The target, a HIT domain-containing protein from the Patescibacteria group: MYISECDHCNRSSQAYRYPLLETHNFTIVCDAHPLIEGHILIIPKDHISCVGSFSSKLYSEFIELYKKCSHFIKEIYGYVSSFEHGVMGQTVFHAHVHLLPFIGNPERIVPEGSKKLFNLSNISEVKKFYEKEKKYLFFSIEESSWVVDTSIGAPRFFRDRFAKALCVPERGNWKTMSEDIQYMKKVEKENTSVVDKWNIYLHK

The starting binder, a nanobody: QLQLVESGGGLVQAGGSLRLSCTASGSTESMGWFRQGPGKEREFVAYILYDGGSTYYADSVKGRFTISRDNAKNTLYLQMNSLKSEDTAVYYCAARSPGNYLGFVWGKGTRVTVSS

Folding the sequences together gives this model.
């Protein structure tokens, strides 16, 4: 399914400026407004709302790419975390799973505390939260994964929190980033470095 | 289409030195060297960014090999010192074309044989 107003359906959009890999059902890209060098996205080609709504076949391809991207980030940058904003209401929403080099206690991302966190064994468990609530907030740090109580959800929920934890709070609001020409030059250097490291990694 | 032509391969005794060159037919952003030894898969050797930026080396060659480029001549170099029999391989030049992020353009390779 294709939605013309969706930047993730449109392969000519800024979201696809730094591609790393294309498969049958997915594109892997650098985030156009990275929180840190190594911030990458896994994006389904079809307009599908979130990982929790993937068919079993699509999920099987996704999980192999998720593992590959996780291994790349951990090998090259030392640490790996991920997050996904599950569907937010009736807004047309295209899945994009973030991976980035971060390590720390989960309280640095959710200072509201552990009572707002539900441990998961793996990312596939978001499916039950999607089936129940039609939305979720997923994140992982290294080998640990959680969903967040959606009652504390907000726009840019994970972007702002990871940006703050990375000591770059200005990176949370990508519209503000895109207006700073010197900052976008730094982004271009960061993302082209990831492209080069990815291509080297494929031949290790 | 960007084309890469390697030169400088040959036979050398262990402990010796050799310098490889790779001339590009057009603009490149980043460039590197890879190699494929007998019965092995192609492996990373060294990489350099376009503007004289960061260099990266495989652990097996660090301290012995030096990558450099001359942007005015569109030429990439690999200075190989203290050569070992394990360095015997076909050496391939690789480059990324401007605006193309998916994969490398490859040269046809130049053979290096290190005899004991």
């Amino acid at each position: 399914m294709y939605i013309s107003e969706c930047d993730h359906c449109n392969r000519s959009s800024q979201a696809y400026r730094y591609p790393l890999l294309e498969t049958h059902n997915f594109t892997i890209v650098c985030d156009a407004h990275p929180l840190i060098e190594g911030h990458i996205l896994i994006i389904p080609k079809d307009h599908i709302s979130c990982v929790g709504s993937f068919s079993s076949k699509l999920y099987s391809e996704f999980i192999e790419l998720y593992k590959k991207c996780s291994h790349f980030i951990k090998e090259i940058y030392g640490y790996v975390s991920s997050f996904e904003h599950g569907v937010m209401g009736q807004t047309v929403f295209h899945a994009h799973v973030h991976l980035l080099p971060f390590i720390g206690n989960p309280e640095r991302i959710v200072p509201e505390g552990s009572k707002k966190l539900f441990n998961l064994s793996n990312i596939s468990e978001v499916k039950k939260f999607y089936e129940k609530e039609k939305k979720y907030l997923f994140f992982s740090i290294e080998e640990s994964s959680w969903v967040v109580d959606t009652s504390i959800g907000a726009p840019r929920f994970f972007r702002d929190r990871f940006a703050k934890a990375l000591c770059v709070p200005e990176r949370g609001n990508w519209k503000t980033m895109s207006e700073d020409i010197q900052y976008m030059k730094k982004v271009e250097k960061e993302n082209t470095s990831v492209v080069d490291k990815w291509n080297i990694y494929l031949h290790k | 289409q960007l084309q890469l032509v390697e030169s400088g391969g040959g036979l050398v005794q262990a402990g010796g030195s050799l310098r490889l060159s790779c001339t590009a037919s057009g603009s490149t952003e980043s460039m590197g060297w890879f190699r494929q030894g007998p019965g092995k898969e192609r492996e990373f050797v060294a990489y350099i960014l376009y503007d004289g930026g960061s260099t990266y080396y495989a652990d097996s060659v660090k301290g012995r090999f030096t990558i450099s480029r001359d942007n005015a001549k569109n030429t990439l170099y690999l200075q190989m010192n203290s050569l070992k029999s394990e360095d015997t391989a076909v050496y391939y030049c690789a480059a990324r074309s401007p605006g193309n992020y998916l994969g490398f353009v490859w040269g046809k390779g130049t053979r290096v044989t290190v005899s004991s």

The site is a helical face of the target, from Glu188 to His203, beside a loop and strand running from Arg17 to Glu22. Binder Ser30, Tyr47, Leu49 and Arg96 surround target Asp196. Binder Tyr101 and Leu102 reach the target's loop, while binder Phe34, Phe104 and Trp106 gather around target His203. Numbering is sequential along each chain and follows no antibody scheme. The structures and binding outcomes are all predictions, with no experimental measurements behind them.

## Mutant 1: positions 49 and 101

With methionine in place of Leu49 and leucine in place of Tyr101, the binder is predicted to bind far less readily. Leu49 rests against target Asp196, while Tyr101 lies on target Tyr18, Pro19 and Val195 and has a backbone hydrogen bond to Asn199. The mutant has no reliable pose, and I can't separate the two changes.

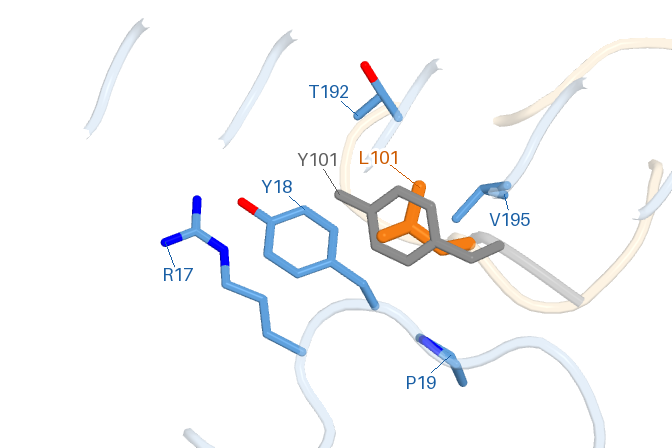
Leucine (orange) in place of Tyr101 (gray), with target Tyr18, Pro19 and Val195 in blue. These views use one predicted model apiece and draw its polar contacts as dashes; some don't hold up in repeat predictions, and the text doesn't count them.

## Mutant 2: positions 29, 52 and 101

The mutant with aspartate in place of both Glu29 and Gly52, and leucine in place of Tyr101, is one to drop: predicted binding is far worse. Neither Glu29 nor Gly52 touches the target consistently, so I suspect the lost tyrosine, though the mutant cannot be placed well enough to tell.

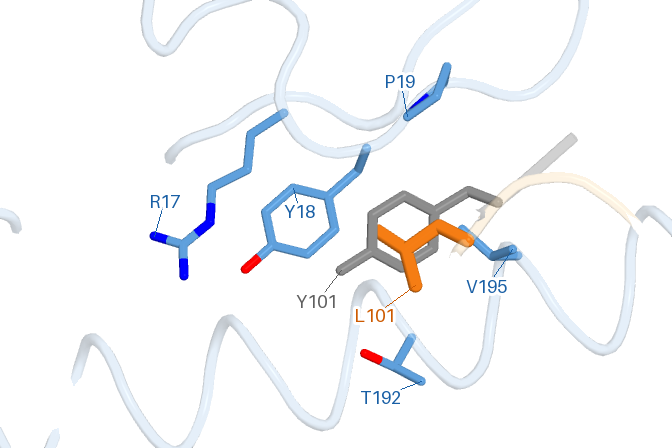
Leucine in place of Tyr101, near target Arg17, Tyr18 and Pro19.

## Mutant 3: positions 96 and 101

I'd call lysine in place of both Arg96 and Tyr101 a heavy loss for predicted binding. Arg96 leans on target Val195 and forms a salt bridge with Asp196. Lysine keeps that charge but offers neither arginine's flat guanidinium nor tyrosine's ring, which may be why no convincing complex emerges.

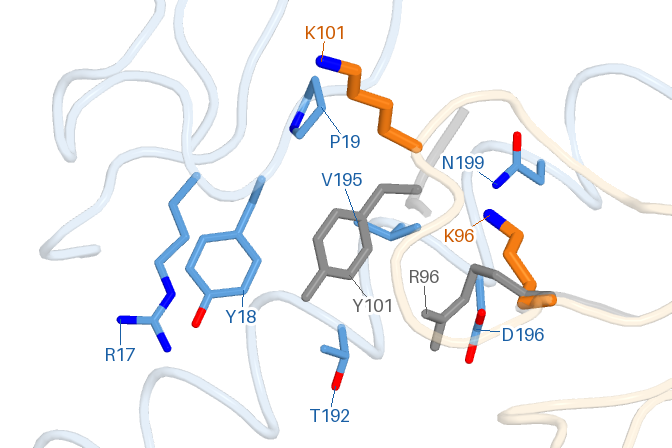
Lysines in place of Arg96 and Tyr101, laid onto the earlier pose beside target Pro19, Val195 and Asp196.

## Mutant 4: position 101

After a single change, leucine in place of Tyr101, the binder is expected to bind far more loosely. This alone is enough to unsettle the pose. My inference is that, with the binder seated this way, leucine cannot match the ring's span between the target's loop and Val195 on its helix.

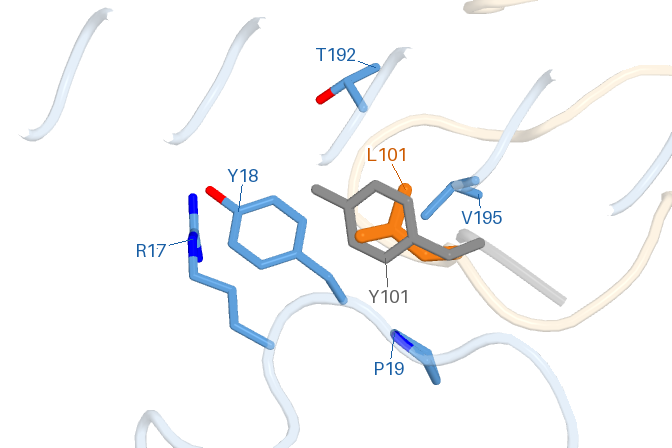
Leucine in place of Tyr101, with target Pro19, Thr192 and Val195.

## Mutant 5: positions 96 and 101

The verdict on lysine in place of Arg96 and threonine in place of Tyr101 is sharply reduced predicted binding. The changes alter the salt-bridge partner of target Asp196 and remove the ring lying on target Pro19. No dependable pose remains, and the starting design is still the current lead.

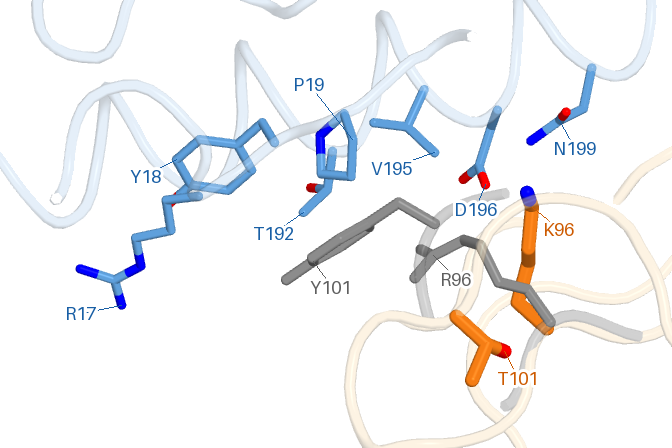
Lysine in place of Arg96 and threonine in place of Tyr101, laid onto the earlier pose near target Pro19 and Asp196.

## Mutant 6: position 97

With threonine in place of Ser97, the binder is predicted to bind more readily, and this becomes the current lead. Neither residue holds a contact with the target, so the contacts don't explain the gain. A beta-branched side chain might steady the binder's loop, but that is a guess.

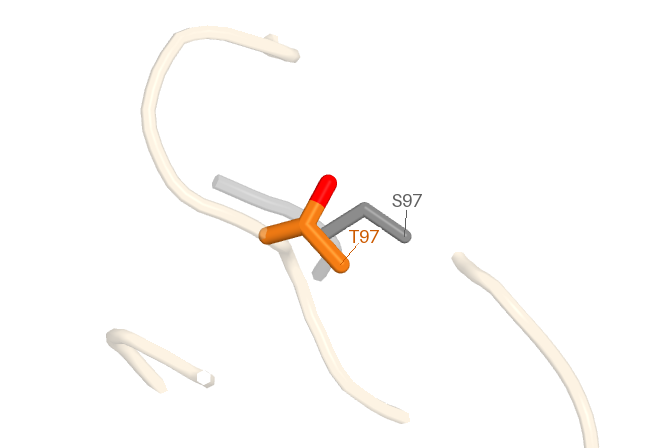
Threonine in place of Ser97, with no target residue near enough to draw.

## Mutant 7: position 104

The mutant with asparagine in place of Phe104 is set aside, as its predicted binding is worse. The phenyl ring lies against target Asn199 and His203, whereas asparagine only grazes Asn199. Binder Trp106 also loses target His203, although binder Arg96 picks up target Val195. The ring probably helps seat this end of the interface.

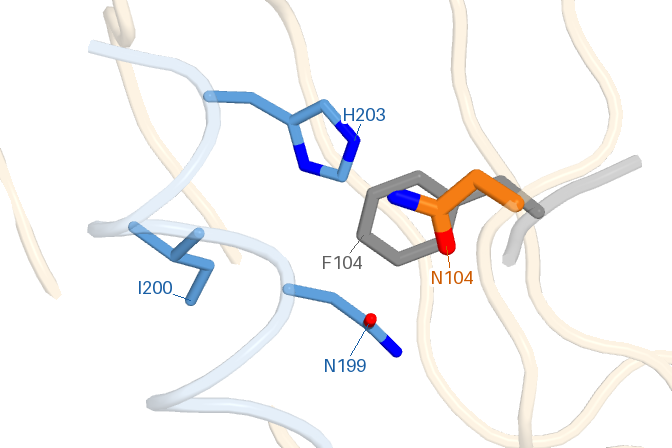
Asparagine in place of Phe104, beside target Asn199, Ile200 and His203.

## Mutant 8: position 56

I'd call lysine in place of Tyr56 a loser for predicted binding, by a wide margin. In the current lead, Tyr56 rests on target Lys197. An aromatic ring suits that lysine's long hydrocarbon stem, while a second positive charge would presumably repel it. The mutant finds no settled pose.

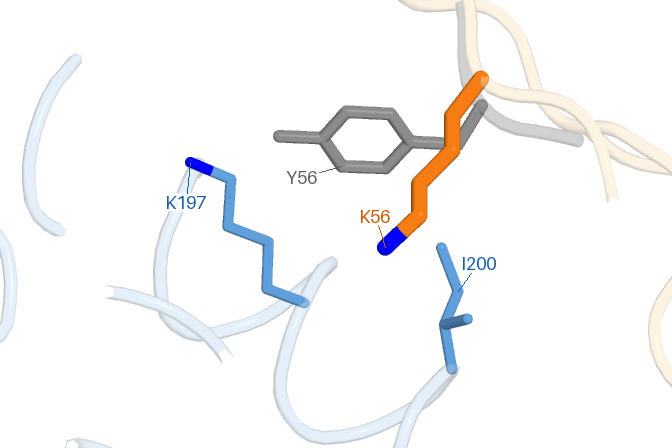
Lysine in place of Tyr56, near target Lys197 and Ile200.

## Mutant 9: positions 49, 52 and 99

After putting phenylalanine in place of Leu49 and aspartate in place of both Gly52 and Gly99, we have a binder expected to bind far more loosely. Of the original residues, only Leu49 has a steady contact, with target Asp196. Crowding there or lost glycine flexibility could be responsible, but the mutant's placement is too uncertain to say.

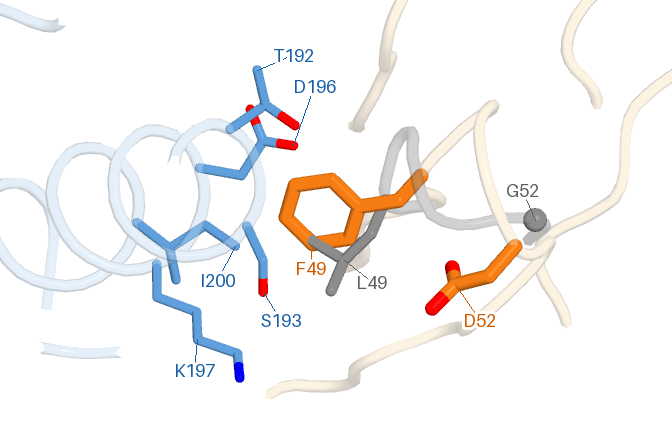
Phenylalanine in place of Leu49 and aspartate in place of Gly52, laid onto the earlier pose near target Ser193, Asp196 and Lys197.

## Mutant 10: positions 49, 101 and 103

The verdict on methionine in place of Leu49, leucine in place of Tyr101 and asparagine in place of Gly103 is greatly reduced predicted binding. In the current lead, Leu49 meets target Asp196, Tyr101 also reaches target Arg17, and Gly103 brushes target Asn199. No credible pose results, and mutant 4 suggests the leucine could be enough to cause that.

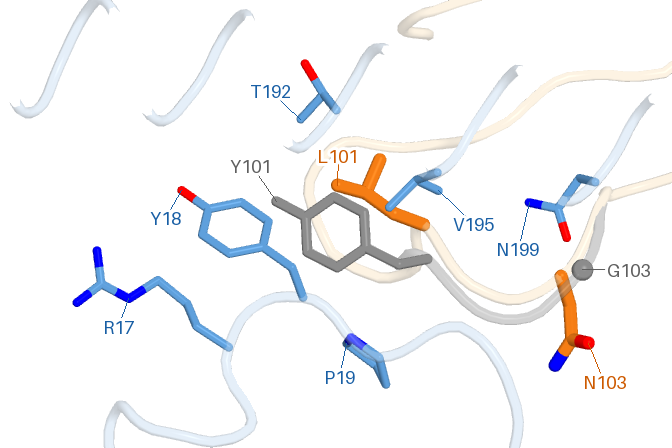
Leucine in place of Tyr101 and asparagine in place of Gly103, laid onto the earlier pose by target Pro19, Val195 and Asn199.

## Mutant 11: position 103

With alanine in place of Gly103, the binder is predicted to bind far less readily. Glycine hardly meets target Asn199, yet one added methyl leaves the pose undefined. I infer that there is no room for a side chain, or that the binder's loop needs backbone angles that favor glycine.

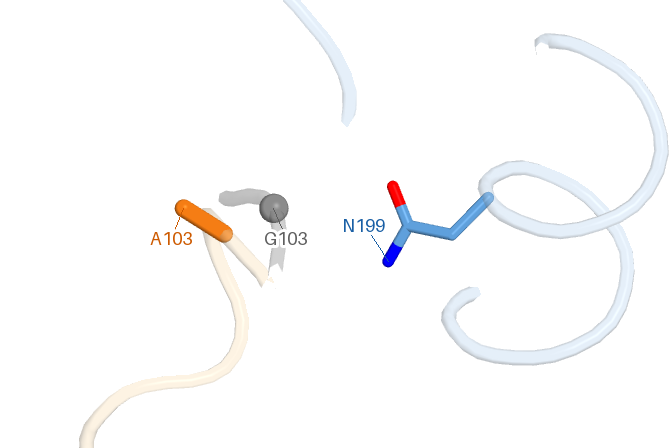
Alanine in place of Gly103, laid onto the earlier pose next to target Asn199.

## Mutant 12: positions 47, 49 and 101

The mutant with leucine in place of Tyr47, asparagine in place of Leu49 and valine in place of Tyr101 is a keeper, with better predicted binding. Leu47 keeps the packing against target Asp196 and Ile200, Asn49 just skims Asp196, and Val101 has no lasting contact.

The pose shifts, bringing binder Arg96 against target Val195, binder Asn100 against target Pro19, and binder Leu102 against target Glu22. That may offset the missing ring, though no single change can take the credit. All three pass into the current lead.

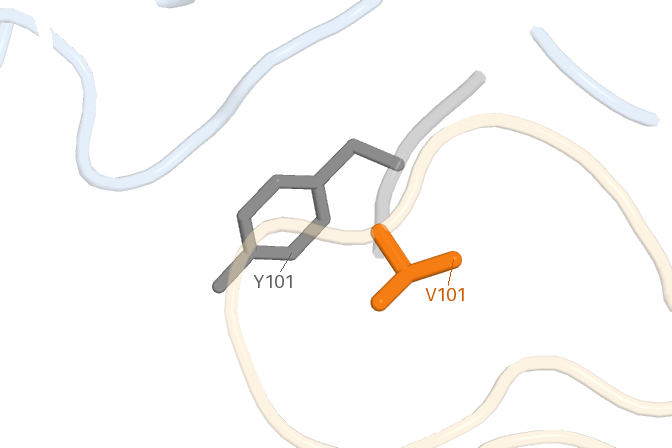
Valine in place of Tyr101, with the old binder laid onto the new pose and no target residue close enough to draw.

## Mutant 13: positions 30 and 104

I'd call lysine in place of Ser30 and serine in place of Phe104 a large loss for predicted binding. Ser30 hydrogen-bonds to target Asp196, and Phe104 covers target Asn199. Lysine may be too long for the first job and serine too small for the second, but there is no trustworthy pose to check.

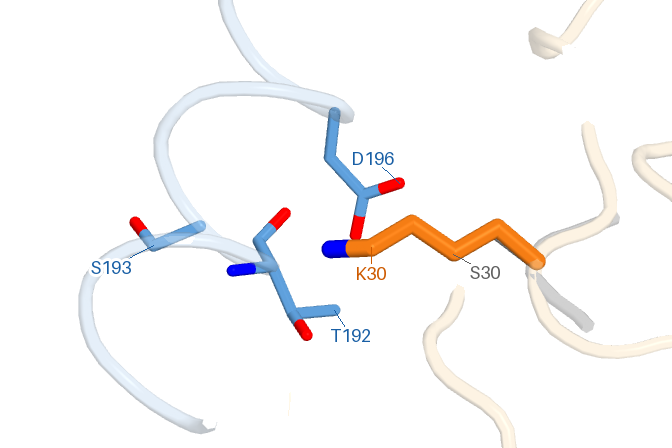
Lysine in place of Ser30, laid onto the earlier pose near target Thr192, Ser193 and Asp196.

## Mutant 14: positions 100 and 103

After taking aspartate in place of Asn100 and valine in place of Gly103, the binder is expected to bind much more loosely. Asn100 sits against target Arg17 and Pro19, and Gly103 lightly touches target Asn199 and His203. The mutant cannot be placed reliably. Given the alanine result, I suspect the valine.

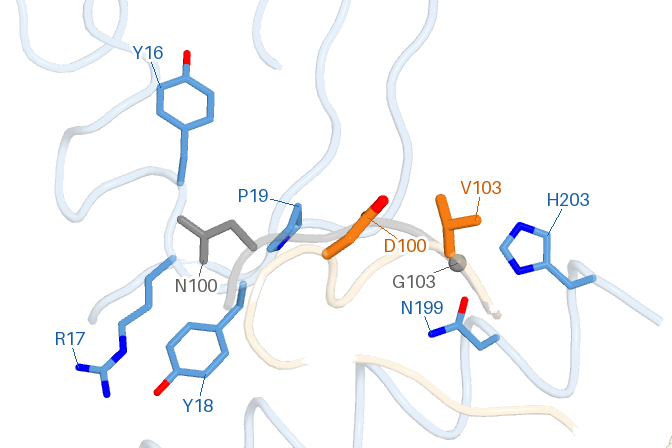
Aspartate in place of Asn100 and valine in place of Gly103, laid onto the earlier pose by target Arg17, Pro19 and Asn199.

## Mutant 15: positions 52 and 101

The verdict on aspartate in place of Gly52 and tyrosine in place of Val101 is improved predicted binding. Neither old residue has a steady contact. Now Asp52 forms a salt bridge with target Lys189, and Tyr101 lies across target Arg17, Tyr18, Pro19, Thr192 and Val195, with its backbone hydrogen bond to Asn199 restored.

As the pose shifts, binder Phe44 gains a main-chain hydrogen bond with target His203, binder Asn100 leaves target Pro19, and binder Glu29 approaches the like-charged target Glu188. Both changes plausibly help, and both join the current lead.

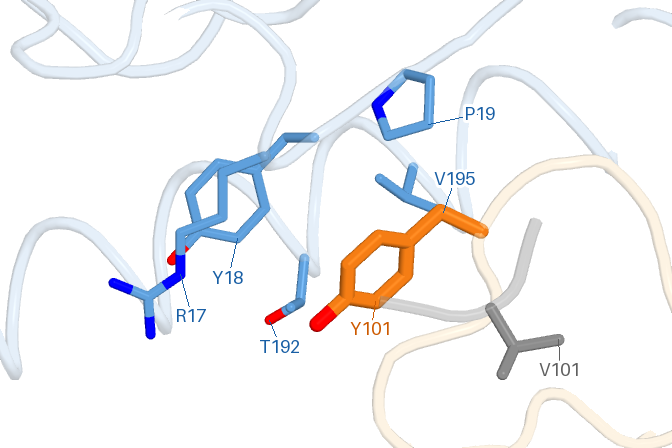
Tyrosine in place of Val101, with the old binder laid onto the new pose beside target Tyr18, Pro19 and Val195.

## Mutant 16: positions 30, 101 and 103

With lysine in place of Ser30, arginine in place of Tyr101 and valine in place of Gly103, the binder is predicted to bind far less readily. It gives up a hydroxyl bonded to target Asp196, the ring spanning the target's loop and helix, and the glycine beside target Asn199. Any of these could explain why no clear pose survives.

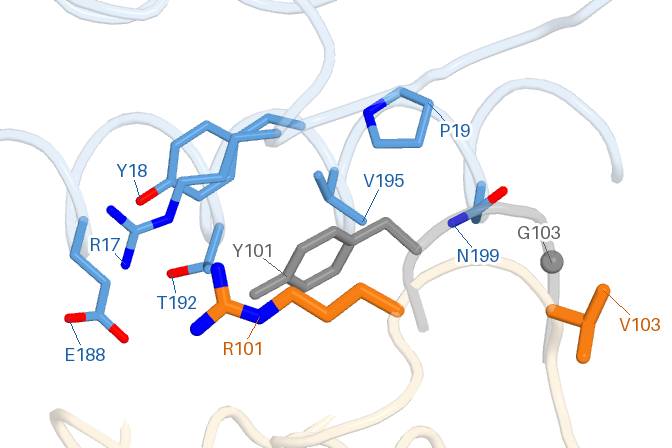
Arginine in place of Tyr101 and valine in place of Gly103, laid onto the earlier pose near target Arg17, Val195 and Asn199.

## Mutant 17: positions 47 and 101

The mutant with tyrosine in place of Leu47 and leucine in place of Tyr101 is dropped, with far worse predicted binding. Tyr47 still meets target Asp196 and Ile200. Leu101 keeps target Tyr18, Pro19 and Val195 but loses Arg17, Thr192 and the hydrogen bond to Asn199. Binder Tyr56 leaves target Lys197, and binder Leu102 leaves target Leu20. Separating binder Glu29 from target Glu188 apparently cannot compensate.

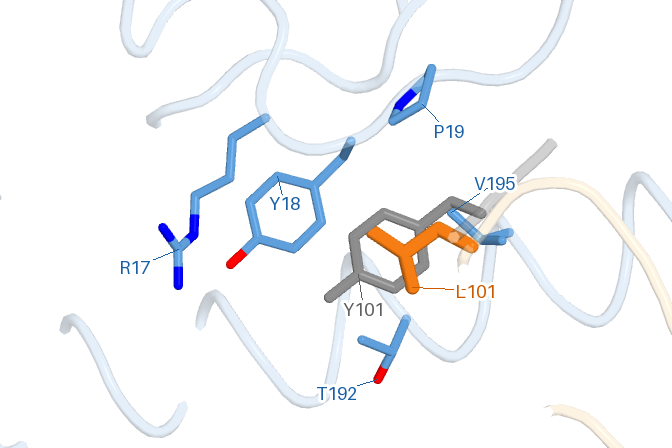
Leucine in place of Tyr101, among target Arg17, Tyr18, Pro19, Thr192 and Val195.

## The final design

The best design overall is mutant 15: QLQLVESGGGLVQAGGSLRLSCTASGSTESMGWFRQGPGKEREFVALINYDDGSTYYADSVKGRFTISRDNAKNTLYLQMNSLKSEDTAVYYCAARTPGNYLGFVWGKGTRVTVSS

It differs from the start by Leu47, Asn49, Asp52 and Thr97. Its predicted binding is far better, and its interface is modelled with confidence.

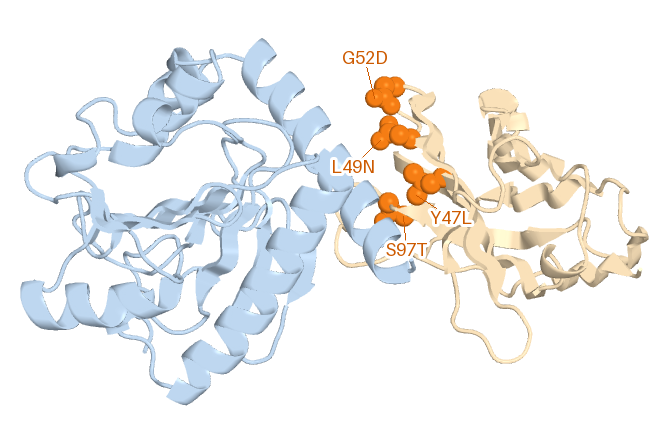
The final complex, with the target pale blue, the binder pale orange and the side chains that differ from the start as orange spheres.

## What this target wants

The predictions favor polar partners around target Asp196: hydrogen bonds from binder Ser30 and Asn49, and a salt bridge from Arg96. Along the helix, they favor an aromatic at binder position 56 against target Lys197, and another at 104 against target Asn199. Binder Phe44 and Leu47 cover target Ile200, and binder Phe34 and Trp106 flank target His203. Binder Asp52 complements target Lys189, although it, Leu47 and Asn49 are only tested in combination. Binder Thr97 helps on its own, without a steady contact.

At the target's loop and strand, the predictions favor tyrosine at binder position 101, with Leu102 alongside and glycine at 103. Valine at 101 is tolerated in one combination with a shifted pose, but every mutant with leucine there fares far worse. The other binder changes to avoid are a side chain at 103, lysine at 56, a small polar residue at 104 and, less certainly, lysine at 30 or 96.